# Mutations at the interface of a nanobody designed against PulS

The target is the pullulanase secretion protein PulS from Enterobacterales.

Target sequence: MRGLMLLTAVVPLMLVGCQQATTPVTPLTQASQAHQIASLIAGTRYLKNQCAYPGLPADGQIELAAYKAADRRGWQLTSGVAERSEQLYQQLLHDATPQAIQCQEFRQLLQPFITTLPKA

Starting nanobody, numbered sequentially rather than by an antibody scheme: EVQLVESGGGVVQPGGSLRLSCAASGFIFMDYNMSWVRQAPGKGPEWVSRISAALGVTYYADSVKGRFTISRDNSKNTLYLQMNSLRPEDTALYYCARWDSSSNRYDSSSQGTLVTVSS

Here is the predicted structure of the unmutated complex.
């Protein structure tokens, strides 16, 4: 009696760990990452310019901090983030939501990002 | 061409739940503020909820606060409305709408899905 194939149970699970850490980035994922960074910039500019939130730096420093946040996440941002952030900023200016309501929500939401900014 | 197609309506008992979906195509979904609007029989449209393009900030009418949750999945171009603790007065045609910032109005909407809350 020969034919017990016990040699097929090689499970290379330990080698798959590196592959699990390197998921390919799709064009849709890159667009979503750029949108998130552009949203941080636009929302923080809105707090500075429309909500009189004190101590926020110039727009260039806000942009640099947002790009650093992307870099810390390993995100490779496409070009056009600045243009996208300006489009989102204009949408915030023309939002149907009352400004006081938007300011209240953005103050709470953006605190983690704001703490990374240089003080003006 | 901009298209908004909703689904998930139906008949449910008071206290029940439904989840509405709104599939978007023909535009860059993630760049637009989106809303849910409802129209009860014989009444005008009533704004229900809004989610912003920037940061996904959510807003609700007082009549649905704490019971309804708006969300979006930009990777699937889909808007959602989770409706919990439904009441007979929530009975309406529900549709999603895209906000156009340049004209300060909704410029596109879905046809609507009927939600009926009755015992």
């Amino acid at each position: 009696m020969r034919g017990l194939m016990l040699l097929t149970a090689v499970v290379p699970l330990m080698l798959v760990g590196c592959q699990q850490a390197t998921t390919p980035v799709t064009p849709l994922t890159q667009a979503s990452q750029a949108h998130q960074i552009a949203s941080l910039i636009a929302g923080t500019r809105y707090l500075k310019n429309q909500c009189a939130y004190p101590g926020l730096p110039a727009d260039g420093q806000i942009e640099l901090a947002a790009y650093k946040a992307a870099d810390r996440r390993g995100w490779q941002l496409t070009s056009g983030v600045a243009e996208r952030s300006e489009q989102l900023y204009q949408q915030l200016l023309h939002d149907a939501t009352p400004q006081a309501i938007q300011c209240q929500e953005f103050r709470q939401l953006l605190q983690p990002f704001i703490t990374t900014l240089p003080k003006a | 061409e901009v298209q908004l197609v909703e689904s998930g309506g139906g008949v449910v008992q008071p206290g029940g739940s439904l989840r509405l979906s709104c599939a978007a195509s023909g535009f860059i979904f993630m760049d637009y503020n989106m809303s849910w609007v409802r129209q009860a029989p014989g009444k005008g449209p009533e704004w229900v909820s809004r989610i912003s393009a920037a940061l996904g900030v959510t807003y609700y009418a007082d009549s649905v606060k704490g019971r309804f949750t708006i969300s979006r999945d930009n990777s699937k171009n889909t808007l959602y409305l989770q409706m919990n603790s439904l009441r007979p007065e929530d009975t309406a045609l529900y549709y999603c709408a895209r906000w156009d910032s340049s004209s300060n109005r909704y410029d596109s909407s879905s046809q609507g899905t009927l939600v009926t809350v009755s015992s």

All structures and binding outcomes described here are computational predictions, and none comes from an assay.

## L55I

As long as L55I is included, the binder is predicted to underperform the incumbent, here the starting design. Binder L55 rests against target S39, F106, L109 and L110, a largely hydrophobic patch. Isoleucine is equally large but branches nearer the backbone, which may spoil the fit. The mutant cannot be placed reliably on the target, so this remains an inference.

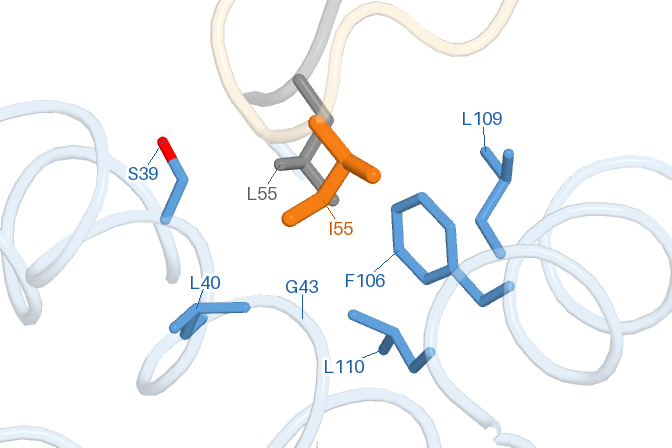
L55I beside target S39, F106, L109 and L110, with the old side chain in gray, the new one in orange and target residues in blue. Throughout, dashed lines are the polar contacts of just the one model drawn; the text goes by what most predictions agree on, which may be fewer bonds.

## L55G

The L55G mutant should bind the target far less avidly than the incumbent, according to the prediction. Glycine removes the side chain that meets target F106, L109 and L110, and no dependable binding arrangement emerges. Lost hydrophobic burial and a more flexible loop could both contribute.

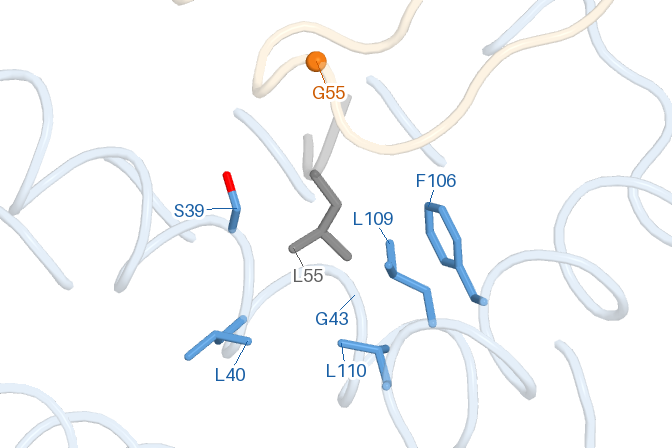
L55G laid onto the earlier design's pose, near target S39, F106, L109 and L110.

## A54S

For A54S, the predicted binding verdict is strongly unfavorable. The methyl group of binder A54 touches target L92, whereas the serine's contacts are uncertain. A hydroxyl beside that leucine may have to shed water without gaining a hydrogen bond in return.

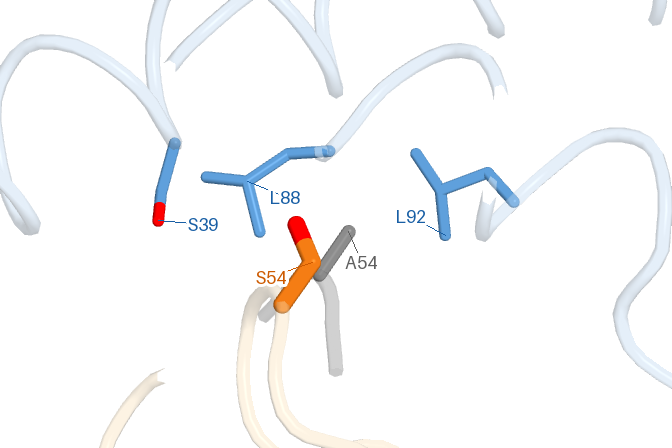
A54S with target S39, L88 and L92.

## M30Y

Against the incumbent, M30Y likely loses on predicted binding. Binder M30 lies against target A31 and H35, and its backbone hydrogen-bonds to H35. A rigid aromatic ring may follow this helical surface less easily than flexible methionine, although the mutant's placement is too uncertain to show it.

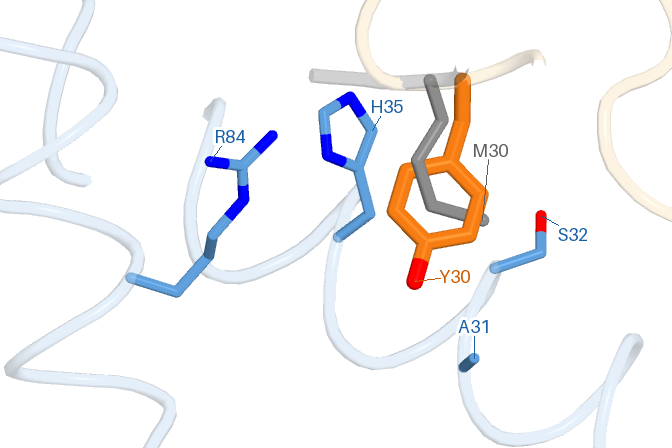
M30Y with target A31, S32, H35 and R84.

## M30T+A54L

As long as M30T+A54L is included, the binder is expected to fall far short of the incumbent. The pair shortens the side chain facing target A31 and H35 and enlarges the one facing target L92. Lost reach or added crowding could be responsible, but the complex is poorly defined and neither mutation is tested alone in this background.

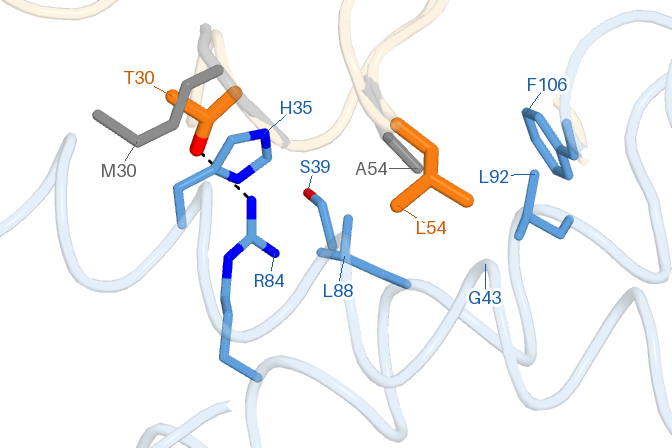
M30T+A54L with target H35, S39, R84, L88, L92 and F106.

## L55M

The L55M mutant is predicted to bind less avidly than the incumbent. Methionine remains nonpolar but lacks the forked tip that leucine presents to target F106, L109 and L110. Its own contacts cannot be assigned with confidence. Taken with L55I, the result suggests that hydrophobicity alone does not satisfy this site.

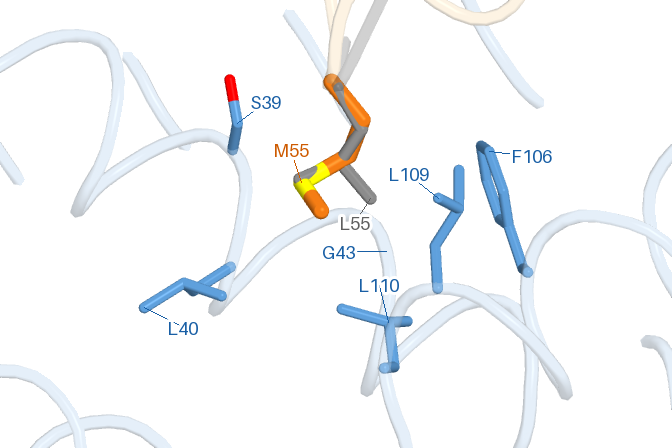
L55M with target S39, F106, L109 and L110.

## R50M

Looking at R50M, the computed binding verdict is strongly unfavorable. Binder R50 reaches a target loop, lying against A96 and hydrogen-bonding to T97. Methionine keeps a long, flexible chain but has neither the charge nor the hydrogen-bond donors. That loss is a plausible cause, though the mutant has no well-defined docking position.

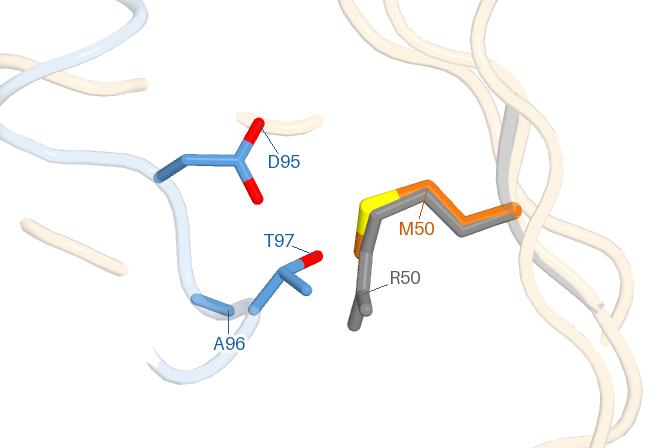
R50M laid onto the earlier design's pose, near target D95, A96 and T97.

## A54V

Against the incumbent, A54V likely wins on predicted binding by a wide margin. Alanine touches only target L92, while valine also reaches target S39 and L88, suggesting that its extra methyl groups fill available space. Elsewhere, binder M30 gains contact with target S32, binder Y59 leaves target I101, and binder W99 loses its hydrogen bond to the target H94 backbone and its contact with A96. The A54V mutant becomes the incumbent.

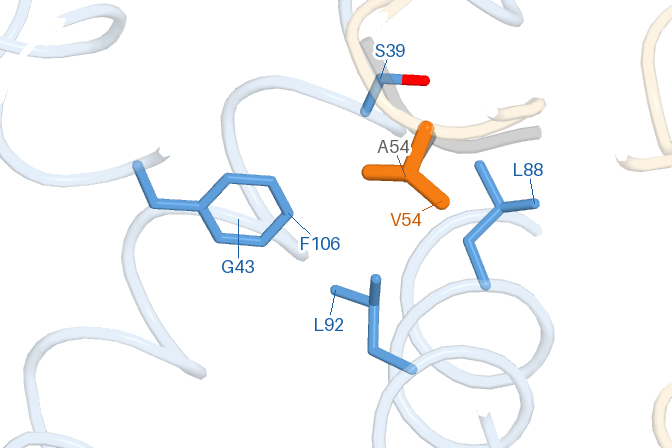
A54V with target S39, L88, L92 and F106.

## S52I

As long as S52I is included, the binder is predicted to outbind the incumbent. Binder S52 has no persistent partner, whereas isoleucine meets the ring of target F106, probably extending the hydrophobic interface. Target F106 also gains contact with binder V54 while losing it with L55, and binder Y59 now touches target I101 and Q102. S52I is carried forward alongside A54V.

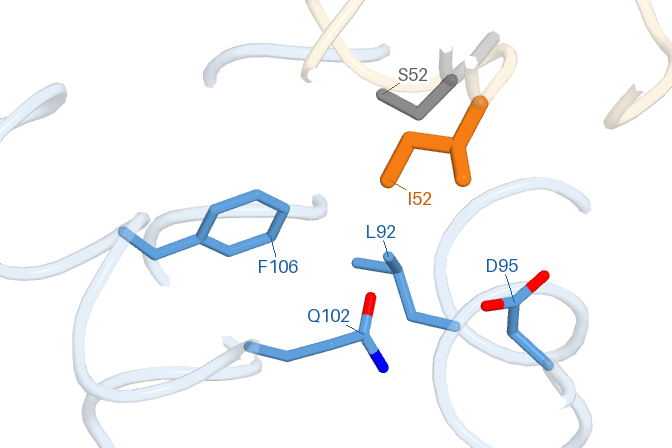
S52I with target L92, D95, Q102 and F106.

## L55N

The L55N mutant is expected to bind less avidly than the incumbent. Binder L55 contacts target S39, L109 and L110, with a backbone hydrogen bond to S39. Asparagine instead hydrogen-bonds to target Q102 and touches F106, and the nanobody shifts. Binder N33 and W99 gain backbone hydrogen bonds to target Q91 as binder D31 loses its own, and binder I52 and V57 leave target F106. The new polar contacts apparently do not repay the lost nonpolar ones.

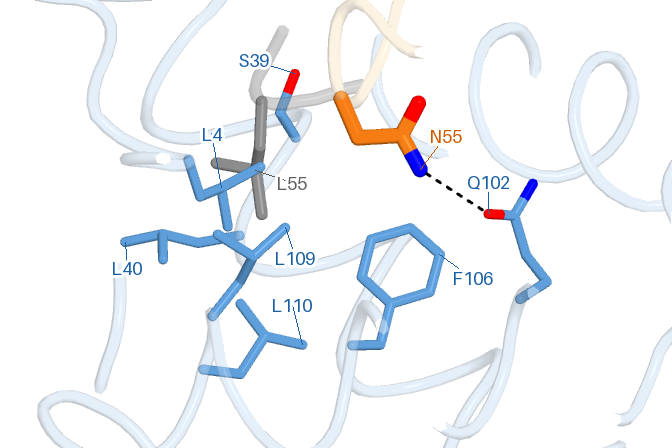
L55N with target S39, Q102, F106, L109 and L110.

## V54L

For V54L, the predicted binding verdict is unfavorable. Leucine keeps valine's contacts with target S39, L92 and F106 but exchanges L88 for A42. Next door, binder L55 gains target Q36 and loses L110. The longer side chain may therefore displace its neighbor from part of the hydrophobic patch, and the incumbent keeps valine.

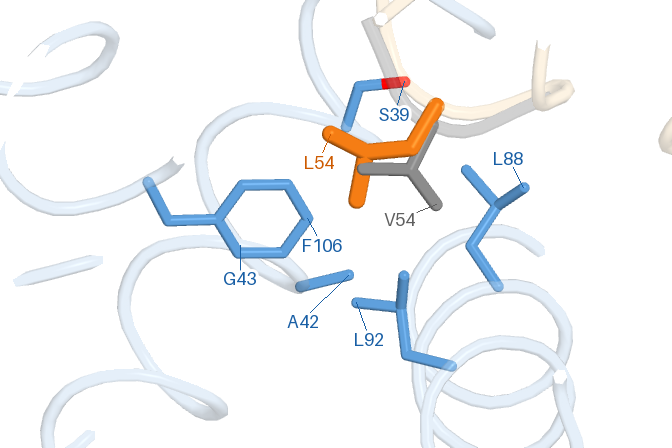
V54L with target S39, A42, L88, L92 and F106.

## Y59S

Against the incumbent, Y59S likely loses on computed binding. Binder Y59 spreads across target T97, I101, Q102 and E105, while serine only grazes T97 and I101. Binder L55 also exchanges target L109 for F106. Since both side chains carry a hydroxyl, the missing feature is probably the reach and broad surface of the ring.

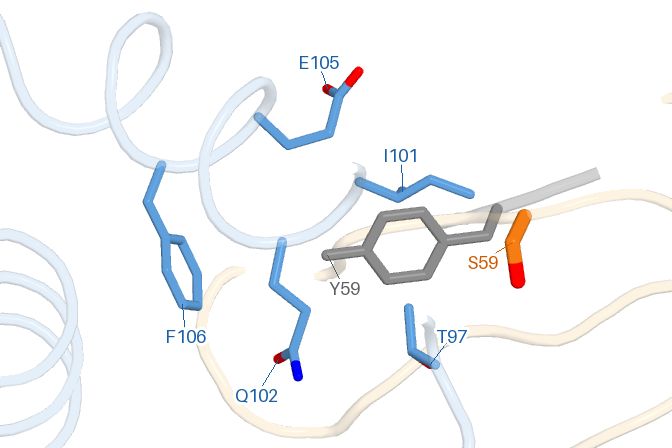
Y59S with target T97, I101, Q102 and E105.

## D31S

As long as D31S is included, the binder is predicted to track the incumbent closely. The salt bridge from binder D31 to target R84 becomes a serine hydrogen bond, and the backbone hydrogen bond to target Q91 persists. A neutral polar partner thus seems sufficient for this arginine. The mutation is not carried forward.

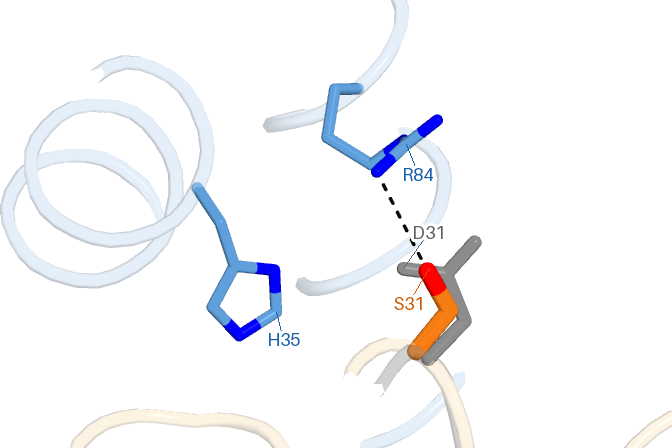
D31S with target H35 and R84.

## R50N

The R50N mutant should, by prediction, bind far less avidly than the incumbent. Arginine's contact with target A96 and hydrogen bond to T97 give way to a faint brush with D95 and T97. Binder V57 also takes over the contact that binder L55 makes with target L109. Asparagine is polar but short and methionine is long but nonpolar, so this position appears to need both reach and polarity.

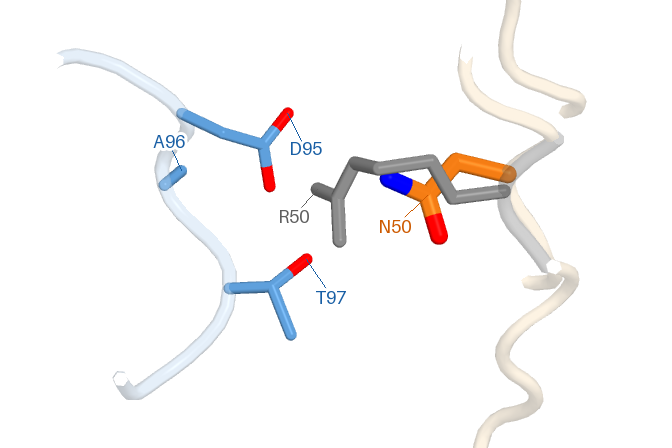
R50N with target D95, A96 and T97.

## N104Q

Looking at N104Q, the computed binding verdict is favorable. Binder N104 scarcely reaches target H94, whereas glutamine settles against it. The additional methylene group preserves the amide chemistry and probably supplies the length needed to meet the histidine ring. N104Q joins S52I and A54V in the incumbent.

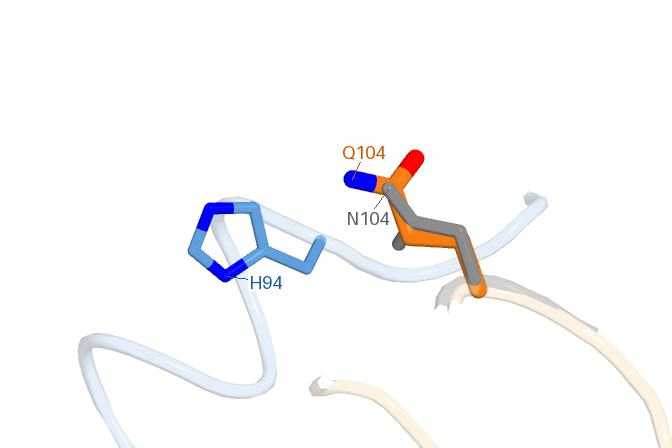
N104Q with target H94.

## V54A+D100S

Against the incumbent, V54A+D100S likely wins on predicted binding. The restored alanine retains target S39, L92 and F106 but gives up L88. Binder D100 has no lasting contact, and serine only skims target Q91. Around them, binder N33 gains backbone-mediated hydrogen bonds with target Q91, while binder D31 loses its bond to that residue and touches target Q87. Binder I52 leaves target F106, and the backbone of binder A53 no longer bonds to target H35.

Removing the aspartate may let the binder settle differently around target Q91, but the direct contacts do not explain the gain, and neither mutation can be credited alone. Both are carried forward.

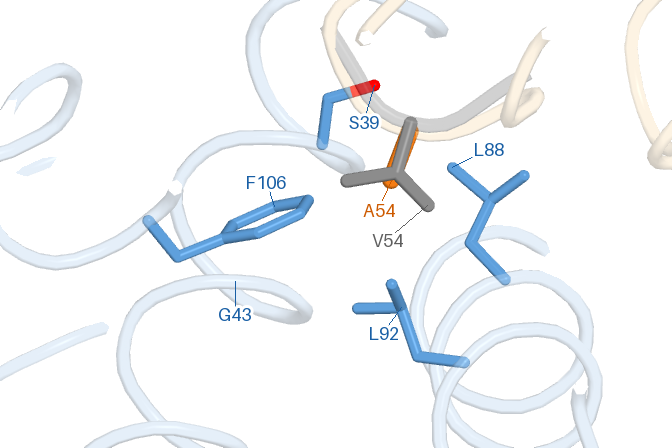
V54A with target S39, L88, L92 and F106.

## N33Y

As long as N33Y is included, the binder is expected to underperform the incumbent severely. The compact amide of binder N33 hydrogen-bonds to target D95 and the Q91 backbone, while its own backbone also bonds to Q91. Tyrosine is probably too bulky to reproduce this network, although no trustworthy structure of the mutant complex emerges.

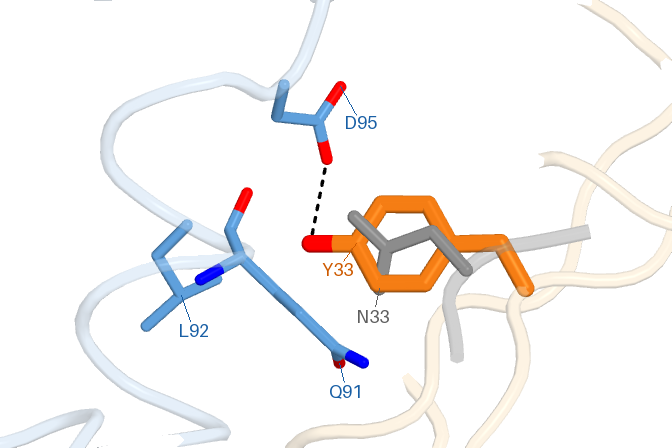
N33Y with target Q91, L92 and D95.

## L55H

The L55H mutant is predicted to bind about as well as the incumbent. Histidine keeps leucine's contacts with target S39, F106 and L110 and adds L40 and L109. A hydrogen bond to the target S39 backbone replaces the one made by leucine's backbone, while binder I52 loses target L92. The ring may combine coverage and polar bonding in a way that the other replacements, tested in earlier backgrounds, do not. The incumbent retains leucine.

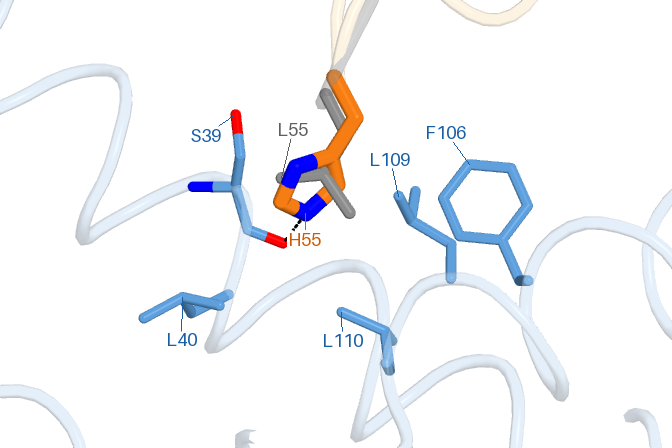
L55H with target S39, L40, F106, L109 and L110.

## W99Y

For W99Y, the predicted binding verdict is strongly unfavorable. Tyrosine preserves the hydrogen bond to the target H94 backbone and the contacts with D95 and A96, but loses the packing against H94 and the backbone hydrogen bond to Q91. Binder N33 also loses its backbone bond to target Q91, while binder D31 regains one and no longer lies against target R84 and Q87. Tryptophan's larger ring may hold this whole region in register.

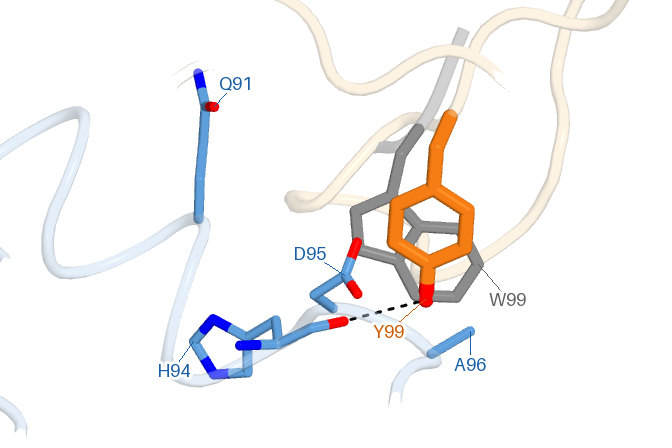
W99Y with target Q91, H94, D95 and A96.

## S52I+D100S+N104Q and the preferences of PulS

The best design overall is the incumbent produced by V54A+D100S. With position 54 back to alanine, it differs from the start by S52I+D100S+N104Q. Its predicted binding is far better than that of the starting nanobody, and its interface is modelled with confidence.

Final sequence: EVQLVESGGGVVQPGGSLRLSCAASGFIFMDYNMSWVRQAPGKGPEWVSRIIAALGVTYYADSVKGRFTISRDNSKNTLYLQMNSLRPEDTALYYCARWSSSSQRYDSSSQGTLVTVSS

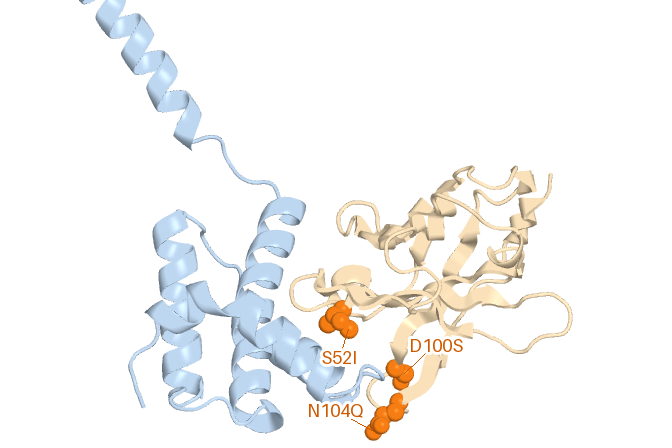
The final complex, with the target in pale blue, the binder in pale orange and the side chains of S52I+D100S+N104Q as orange spheres.

The predictions favor closely fitted, mostly nonpolar side chains against the target surface formed by S39, L92, F106 and L110. On the binder, this means isoleucine at 52, alanine or valine at 54, and leucine or histidine at 55, supported by V57. Valine is much preferred at 54 in the starting background, yet alanine serves alongside S100. Serine and leucine are disfavored at 54, as are glycine, asparagine, isoleucine and methionine at 55.

Along target Q91 to T97, the predictions favor well-placed hydrogen bonds and sufficient reach: compact asparagine at binder 33, arginine at 50, tryptophan at 99 and glutamine at 104. In the final complex, binder R50 forms a salt bridge with target D95 as well as bonding to T97. On the binder's flanks, tyrosine is preferred to serine at 59 and methionine to tyrosine at 30, while 31 accepts aspartate or serine opposite target R84. In the polar network, the changes most clearly to avoid are a bulky ring at binder 33, a short or nonpolar side chain at 50, and a smaller aromatic at 99.